The antibody Fv covered a surface of the Rho-binding antiterminator from Paraglaciecola sp. where a helical stretch, bearing both acidic and hydrophobic side chains, lies beside strands and loops. All structures and outcomes described here were computed, and none was measured.

Target sequence: MISCEYYDYIEVACMYGYTIKLTLKSGASVLGTAVDTSRNEQSDECIKMKVDDNHMLVTLNSITTMHVLDNYAQFKVVNFK

Starting Fv: VH: QVQLVQSGAEVKKPGSSVKVSCKASGGISNWRVLSWVRQAPGQGLEWMGWIYRAFDLRNYAQKFQGRVIITADESSNTAYMELNSLKSEDTAVYYCAKRPSSLDYYEIDPDSHYSIIWGQGTMVTVSS VL: DIVLTQTPLSLPVSLGDQASISCRSSQSLLDSSGSTYRHWYLQKPGQSPKLLIYKVSNRASGVPDRFSGSGSGTDFTLKISRVEAEDLGVYFCSQTARAYIMTFGAGTKLELK

The two are predicted to dock like this:
Amino acid sequence: MISCEYYDYIEVACMYGYTIKLTLKSGASVLGTAVDTSRNEQSDECIKMKVDDNHMLVTLNSITTMHVLDNYAQFKVVNFK
Amino acid sequence: QVQLVQSGAEVKKPGSSVKVSCKASGGISNWRVLSWVRQAPGQGLEWMGWIYRAFDLRNYAQKFQGRVIITADESSNTAYMELNSLKSEDTAVYYCAKRPSSLDYYEIDPDSHYSIIWGQGTMVTVSS
Amino acid sequence: DIVLTQTPLSLPVSLGDQASISCRSSQSLLDSSGSTYRHWYLQKPGQSPKLLIYKVSNRASGVPDRFSGSGSGTDFTLKISRVEAEDLGVYFCSQTARAYIMTFGAGTKLELK
């Protein structure tokens, strides 16, 4: 379960539809638009991303860093522990 | 379970203002985001704006920009919607509403995000 | 801005009839599964709206299987195979483009002839 503080950053990114880059524990990155929060079939907390013309779920526990690319964002970098 | 209780009905004159309250109760997490939606008699639902409590952020529908003010009092778990410069077409039932957060649920339930929790509604009548 | 156009605006029926309500979006928003954030709500007299169908075709918990949703792209349909008295009210299609931003159609009143 992710802490409420980190969840708030994710949720706000979705509400404003920020363009974000997620860096994952695997070392991979996901660049796209934050769309919504949800749970997957395993009840993991996820962010739904629009990547190109597709949507995908990224588990919040897999994220190490979120970079927000929009100039008007309330925050630029969030480091998840 | 989160419940939303709104203030009572009001009758207002054109040019005046109304401030509707919405108090959240129940559960560990009260509201994180509240939206305001209105419904004129015999009409559809019209989104007005939202407030995000943790960051004190607001967003208003363009139609209401400049007339609506959404605020919150964290100490009382209460949000407020104030609509200024009232006209007869503002006669409507005003609802506060929230979508359940994934933080409110620990089970797999994919429809929880789309099951809106509504206040009971507040009738505001604007007449001469 | 996305506009949702519902037809018909009034649908008189007899109990036991089939009913069909259409919703057209001004823009197509598809995900990788061909689904969009298109939902159907029912508002019974004196009540707030309640979720019936989410993501085009998924019935919400407790919704009878006589309700079905379908569609793709810009066109979405709600069908009721056999109307019962408890089904009377106003049906809204809805779209969520981003979290918490809600767009609704004008509504379709399902009423007795």
């Amino acid at each position: 379960m992710i802490s409420c503080e980190y969840y708030d950053y994710i949720e706000v990114a979705c509400m404003y539809g920020y363009t974000i880059k997620l860096t994952l524990k695997s070392g991979a990155s996901v660049l796209g638009t934050a769309v919504d929060t949800s749970r997957n079939e395993q009840s993991d907390e996820c962010i739904k991303m629009k990547v190109d013309d597709n949507h995908m779920l990224v588990t919040l526990n897999s994220i190490t860093t979120m970079h927000v690319l929009d100039n008007y964002a309330q925050f630029k970098v969030v480091n998840f522990k | 379970q989160v419940q939303l209780v709104q203030s009572g009905a009001e009758v207002k004159k054109p040019g005046s203002s109304v401030k509707v309250s919405c108090k959240a109760s129940g559960g560990i997490s009260n509201w994180r985001v509240l939206s305001w939606v209105r419904q004129a008699p015999g009409q559809g639902l019209e989104w007005m704006g939202w407030i995000y409590r943790a960051f004190d952020l607001r967003n208003y529908a363009q139609k209401f920009q400049g007339r609506v003010i959404i605020t919150a009092d964290e100490s009382s778990n209460t949000a407020y919607m104030e609509l200024n410069s009232l006209k007869s077409e503002d006669t409507a039932v005003y609802y506060c509403a929230k979508r359940p957060s994934s933080l409110d649920y620990y089970e797999i339930d994919p429809d929880s995000h789309y099951s809106i929790i509504w206040g009971q509604g507040t009738m505001v009548t604007v007449s001469s | 801005d996305i506009v949702l156009t519902q037809t018909p605006l009034s649908l008189p029926v007899s109990l036991g009839d089939q009913a069909s309500i259409s919703c057209r979006s001004s823009q197509s928003l598809l995900d990788s599964s061909g689904s969009t954030y298109r939902h159907w709500y029912l508002q019974k007299p004196g009540q707030s709206p309640k979720l019936l169908i989410y993501k085009v075709s998924n019935r919400a918990s407790g919704v009878p299987d006589r309700f079905s949703g379908s569609g793709s792209g810009t066109d979405f349909t709600l069908k009721i195979s056999r109307v019962e008295a408890e089904d009377l009210g106003v049906y809204f299609c809805s779209q969520t483009a981003r979290a918490y931003i809600m767009t609704f159609g004008a509504g379709t009143k399902l009423e007795l002839k």

Numbering is sequential along each chain. Binder residues are marked heavy or light, and all others belong to the target. Each design was compared with the best so far, called the parent sequence.

Heavy W50->F reduced a CDR-H2 side chain that lay against M15 and Y16. On this prediction, the mutation would make binding weaker, and it was dropped. No reliable pose emerged, so a need for the larger ring could only be inferred.

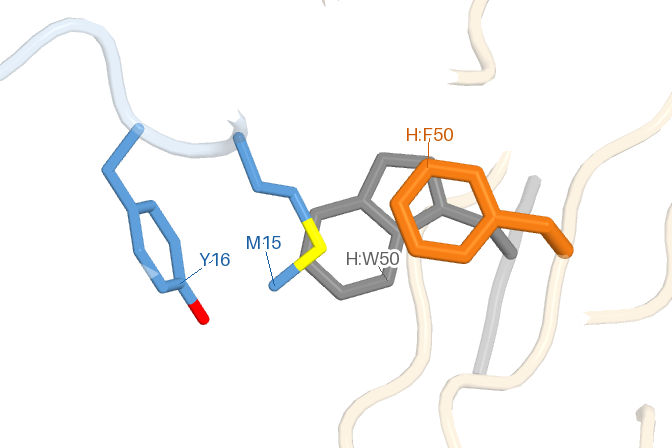
Heavy W50->F near M15 and Y16, with the old side chain gray, the new one orange and target residues blue. Here and below, any dashes link polar atoms that lie close in one sampled model; some don't hold up in repeat predictions, and the text doesn't count them.

In heavy A54->S + heavy L103->R + light R98->K + light Y100->R, the alanine had grazed D8 and the leucine had rested on Y7. Light R98 had contacted Y16 and the M15 backbone, and light Y100 had contacted E11 and M15. With these mutations, the binder was predicted to grip better, and it became the parent sequence.

Heavy S54 hydrogen-bonded to D8, heavy R103 reached the I2 backbone and formed a salt bridge with E45, and light R100 paired with D36. Light K98 kept little contact, and light A99 lost its hold on C14, M15 and V35. Better pairing with acidic residues probably outweighed these losses, although no mutation was tested alone.

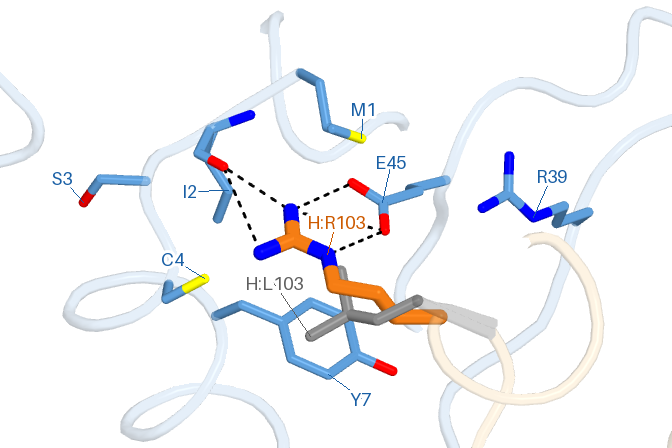
Heavy L103->R with target residues including M1, I2, Y7 and E45.

Heavy F55->L replaced a CDR-H2 ring that touched D8, Y9, V12 and F75. Predicted affinity improved over the parent sequence, and the leucine was carried forward. It kept all those partners except F75, which heavy L57 took up in place of V12, while heavy S101 gained a hydrogen bond to E11. The smaller side chain may have let neighbouring residues settle better.

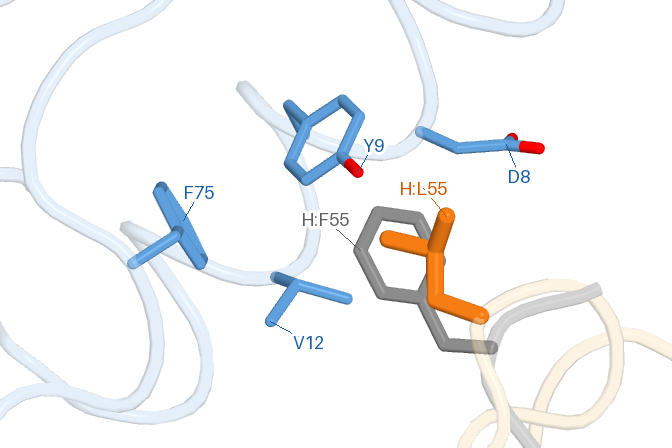
Heavy F55->L beside D8, Y9, V12 and F75.

Heavy S102->G removed a CDR-H3 serine that hydrogen-bonded to Y7 and T37. Computed binding was about steady, and the parent sequence stayed. The glycine backbone bonded to E11, possibly offsetting the loss.

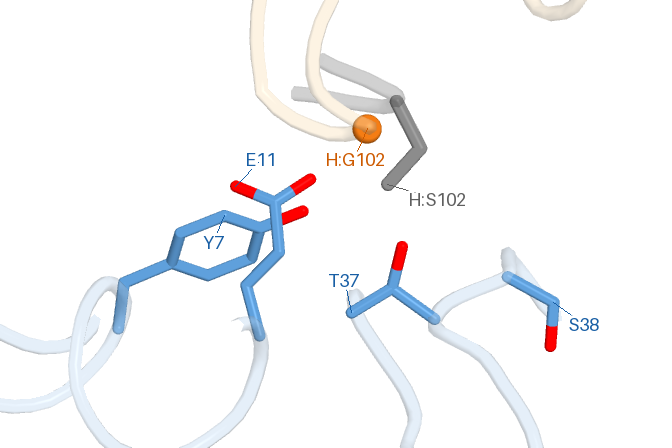
Heavy S102->G among Y7, E11, T37 and S38.

Heavy L55->I + heavy R103->N altered the leucine on D8, Y9 and V12 and the arginine that engaged I2, Y7 and E45. The pair greatly weakened predicted binding and was discarded. The binder could not be placed with confidence. Asparagine cannot form the E45 salt bridge, but its effect could not be separated from that of isoleucine.

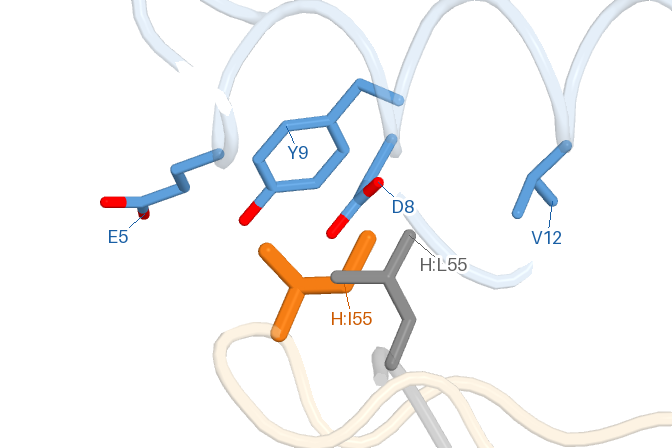
Heavy L55->I near E5, D8, Y9 and V12.

Heavy V33->Y + heavy W50->F changed residues that both touched M15, the tryptophan also meeting Y16. The prediction was for much weaker binding, and neither was kept. Heavy Y33 only brushed E11, heavy F50 held M15 alone, and heavy L57 and heavy R58 lost Y16. Poorer coverage of M15 and Y16 was a likely cause, consistent with the earlier result for heavy W50->F.

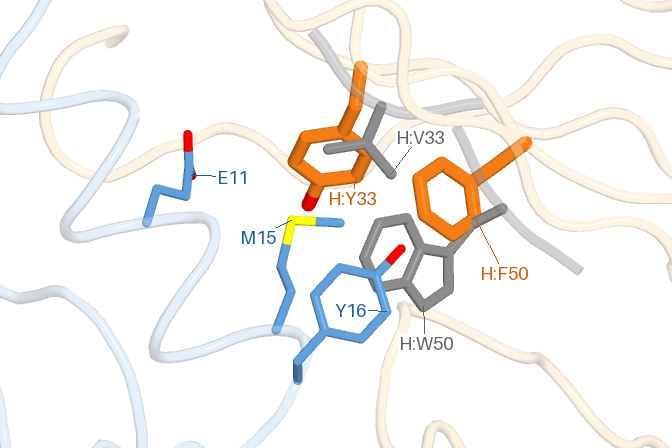
Heavy V33->Y + heavy W50->F with E11, M15 and Y16.

Heavy L57->I moved the branch point of a CDR-H2 side chain lying against Y16, Q74 and F75. The modelled binder gripped worse, so leucine remained. Isoleucine gained V12 but lost F75, suggesting that reach toward F75 mattered.

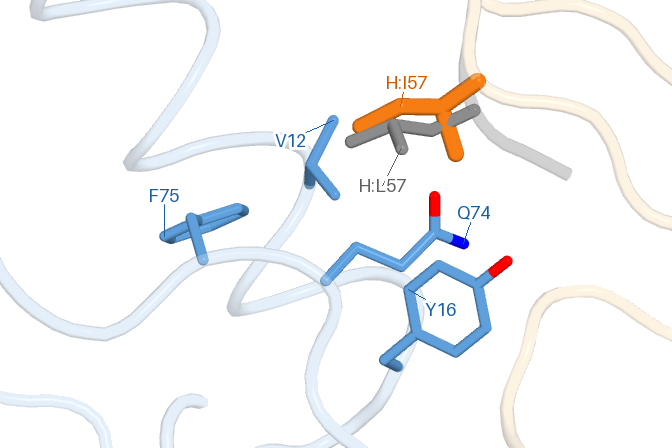
Heavy L57->I beside V12, Y16, Q74 and F75.

Heavy R32->K + heavy N59->Y changed a CDR-H1 arginine paired with D8 and a CDR-H2 asparagine that scarcely reached Y16. Predicted affinity rose above that of the parent sequence, and both were adopted. Lysine preserved the salt bridge, tyrosine packed against Y16, and heavy L57 regained V12. The added aromatic contact was a plausible reason, but neither mutation was isolated.

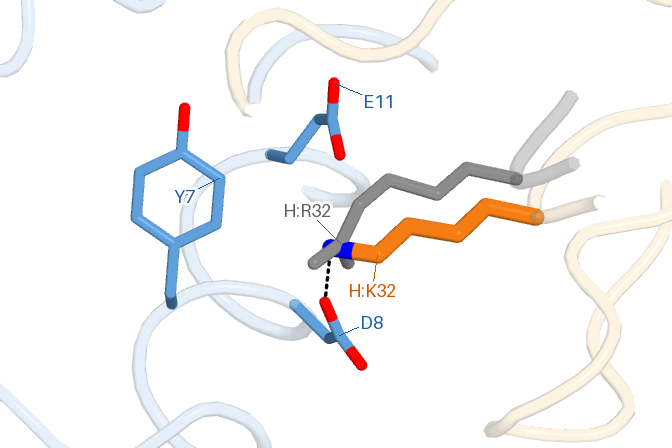
Heavy R32->K near Y7, D8 and E11.

Heavy L57->F enlarged the residue now touching V12, Y16, Q74 and F75. Expected binding was essentially level, and the parent sequence was unchanged. The ring kept those partners and added Y9, while heavy L55 lost V12, perhaps an even trade.

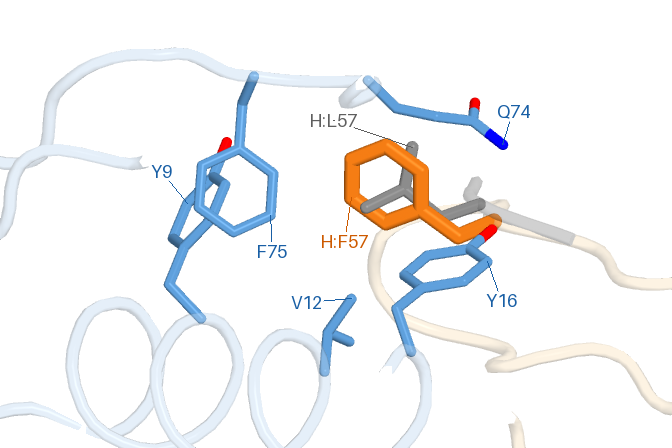
Heavy L57->F among Y9, V12, Y16, Q74 and F75.

Heavy S102->Y + light S35->R replaced the serine bonded to Y7 and T37 and a CDR-L1 serine at the edge of V35 and K48. The combination weakened modelled binding and was set aside. Light R35 leaned on V35, but heavy Y102 found no lasting partner. Because glycine had been tolerated there, tyrosine's bulk was a likelier problem than the missing hydrogen bonds, though the arginine may also have contributed.

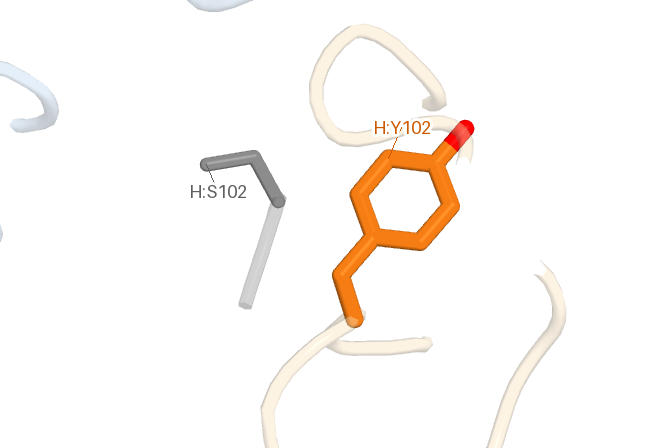
Heavy S102->Y, with the old binder laid onto the new pose and no target residue close enough to draw.

Heavy S54->Y + heavy L57->E + heavy R58->K + heavy S101->L changed the serines bonded to D8 and E11, the leucine on V12, Y16, Q74 and F75, and an arginine whose backbone bonded to Y16. On this prediction, binding would be far weaker, and the set was dropped. The pose shifted: heavy Y54 touched D8 without a hydrogen bond, heavy L101 had no stable contact, and heavy E57 bonded to Y16 but lost F75. Heavy K58 kept the backbone bond. Lost polar contacts and a charge on a hydrophobic patch were both possible causes.

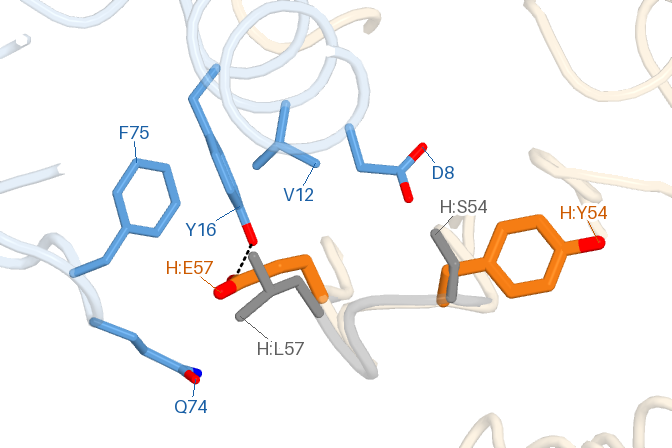
Heavy S54->Y + heavy L57->E with D8, V12, Y16, Q74 and F75.

Heavy L55->I, made alone, exchanged the leucine on D8, Y9 and V12 for its isomer. The binder was predicted to grip far worse, and leucine stayed. Isoleucine touched the same residues, so the contacts did not explain the loss. The pose did move, possibly because branching next to the backbone fitted poorly against the helix.

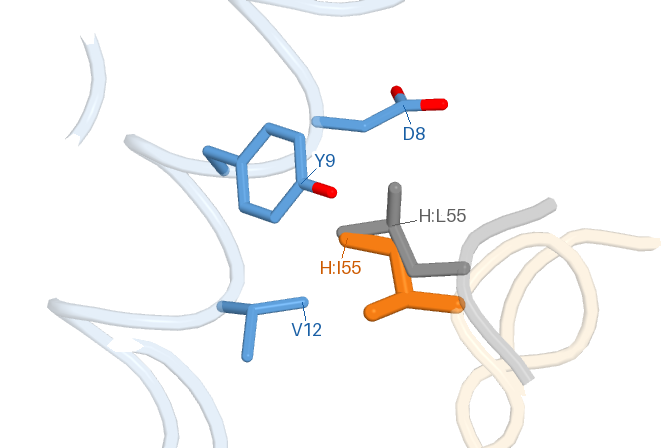
Heavy L55->I against D8, Y9 and V12.

Heavy K32->Y substituted a neutral ring for the lysine paired with D8. Computed affinity fell sharply relative to the parent sequence, which was retained. Tyrosine made no persistent contact, heavy Y52 lost its hydrogen bond to E11, and heavy L57 left Y16 and F75. Since both arginine and lysine had paired with D8, positive charge appeared important here.

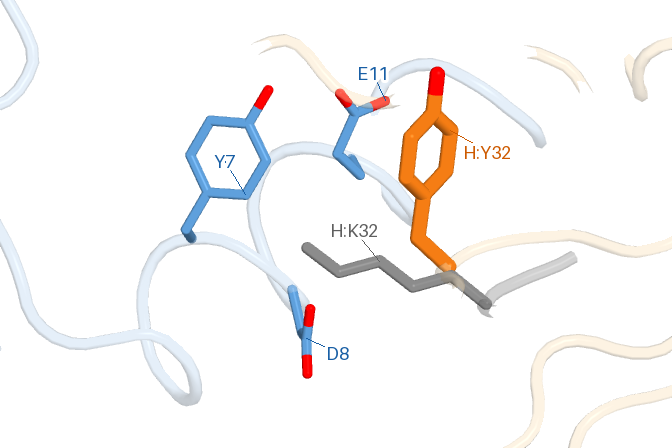
Heavy K32->Y beside Y7, D8 and E11.

In heavy V33->A + heavy Y52->R + heavy L55->I + heavy Y105->F, the valine had touched M15 and the leucine D8, Y9 and V12. Heavy Y52 had bonded to D8 and E11 while covering V12 and M15, and heavy Y105 had lacked a regular partner. Predicted binding was much lower, and none was kept. In a shifted pose, heavy R52 formed salt bridges with D8 and E11, but neither it nor heavy A33 held M15, and heavy K32 lost D8. The isoleucine had been damaging alone, so the cost of the other mutations remained uncertain.

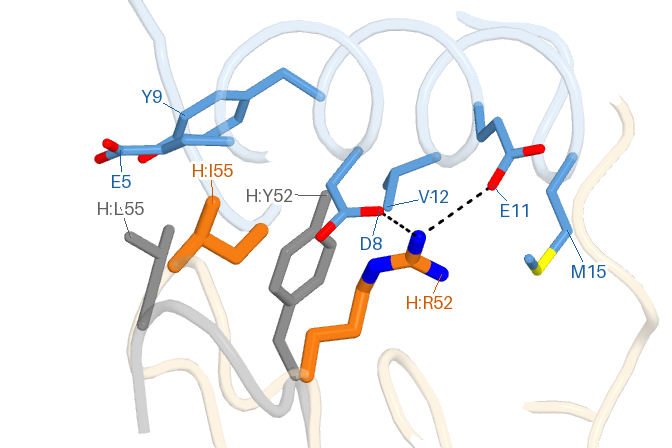
Heavy Y52->R + heavy L55->I near E5, D8, Y9, E11, V12 and M15, with the old binder laid onto the new pose.

Heavy Y105->E put an acid at a CDR-H3 position with no sustained target contact. It had little effect on predicted binding and was not adopted. Glutamate also found no partner, which probably accounted for the tolerance.

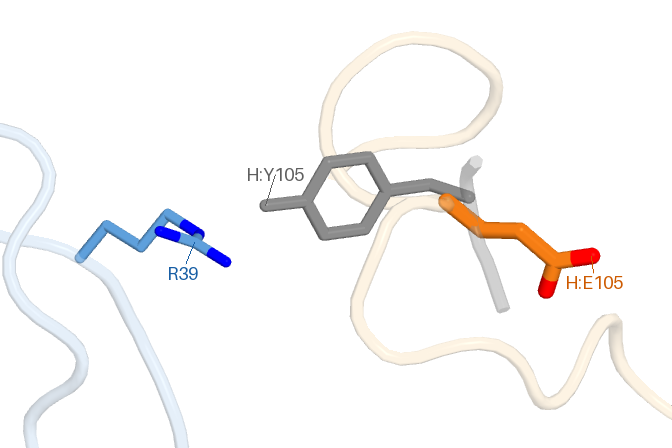
Heavy Y105->E shown with R39.

Heavy L55->R introduced a positive charge where leucine met D8, Y9 and V12. The mutation was expected to make binding far weaker, and it was discarded. Arginine touched only Y9 and formed no salt bridge with D8, while contacts elsewhere with F75, Y16 and T37 were lost. The site seemed to suit a nonpolar side chain despite the nearby acid.

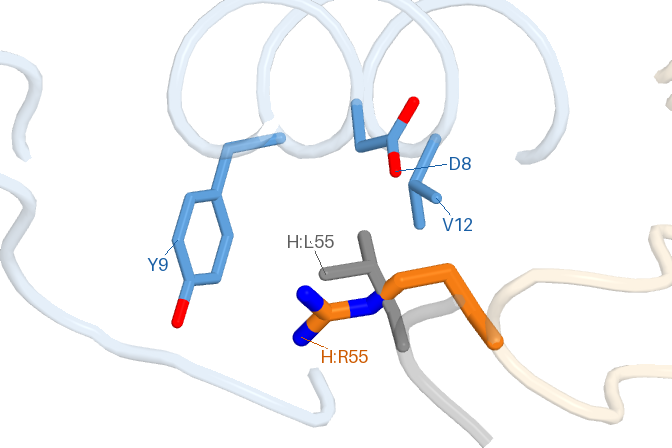
Heavy L55->R next to D8, Y9 and V12.

The best design overall carried heavy R32->K + A54->S + F55->L + N59->Y + L103->R and light R98->K + Y100->R. It was predicted to bind far better than the starting Fv, with a confidently modelled interface.

Final Fv: VH: QVQLVQSGAEVKKPGSSVKVSCKASGGISNWKVLSWVRQAPGQGLEWMGWIYRSLDLRYYAQKFQGRVIITADESSNTAYMELNSLKSEDTAVYYCAKRPSSRDYYEIDPDSHYSIIWGQGTMVTVSS VL: DIVLTQTPLSLPVSLGDQASISCRSSQSLLDSSGSTYRHWYLQKPGQSPKLLIYKVSNRASGVPDRFSGSGSGTDFTLKISRVEAEDLGVYFCSQTAKARIMTFGAGTKLELK

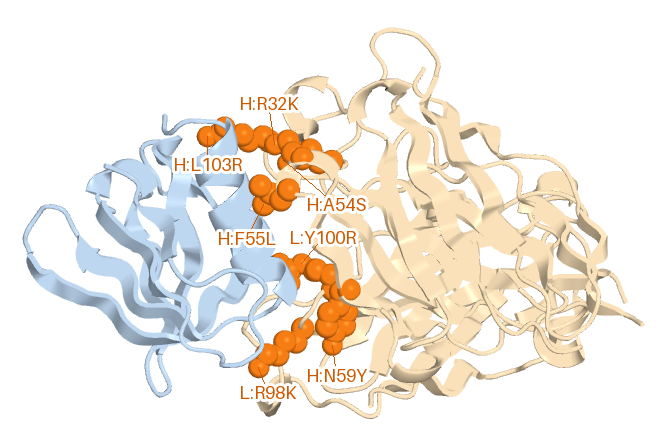
The whole final complex, with the target pale blue, the binder pale orange and side chains that differ from the start as orange spheres.

The predictions favored a binder that covered the hydrophobic face of the helix with closely fitting side chains. Heavy V33, heavy W50 and heavy Y59 lay over the M15 and Y16 patch, while heavy Y52 combined packing with hydrogen bonds to D8 and E11. Leucine was the best residue tried at heavy 55, and either leucine or phenylalanine served at heavy 57, where both reached F75.

Around this core, the favored designs met the target's acids with cations or hydroxyls: heavy K32 and heavy S54 at D8, heavy S101 at E11, heavy R103 at E45 and light R100 at D36. Several of these were introduced only in combination. Glycine at heavy 102 and glutamate at heavy 105 were tolerated without gain. The predictions argued against a smaller ring at heavy 50, isoleucine at heavy 55 or 57, arginine at heavy 55, and exchanging the positive charge at heavy 32 for tyrosine.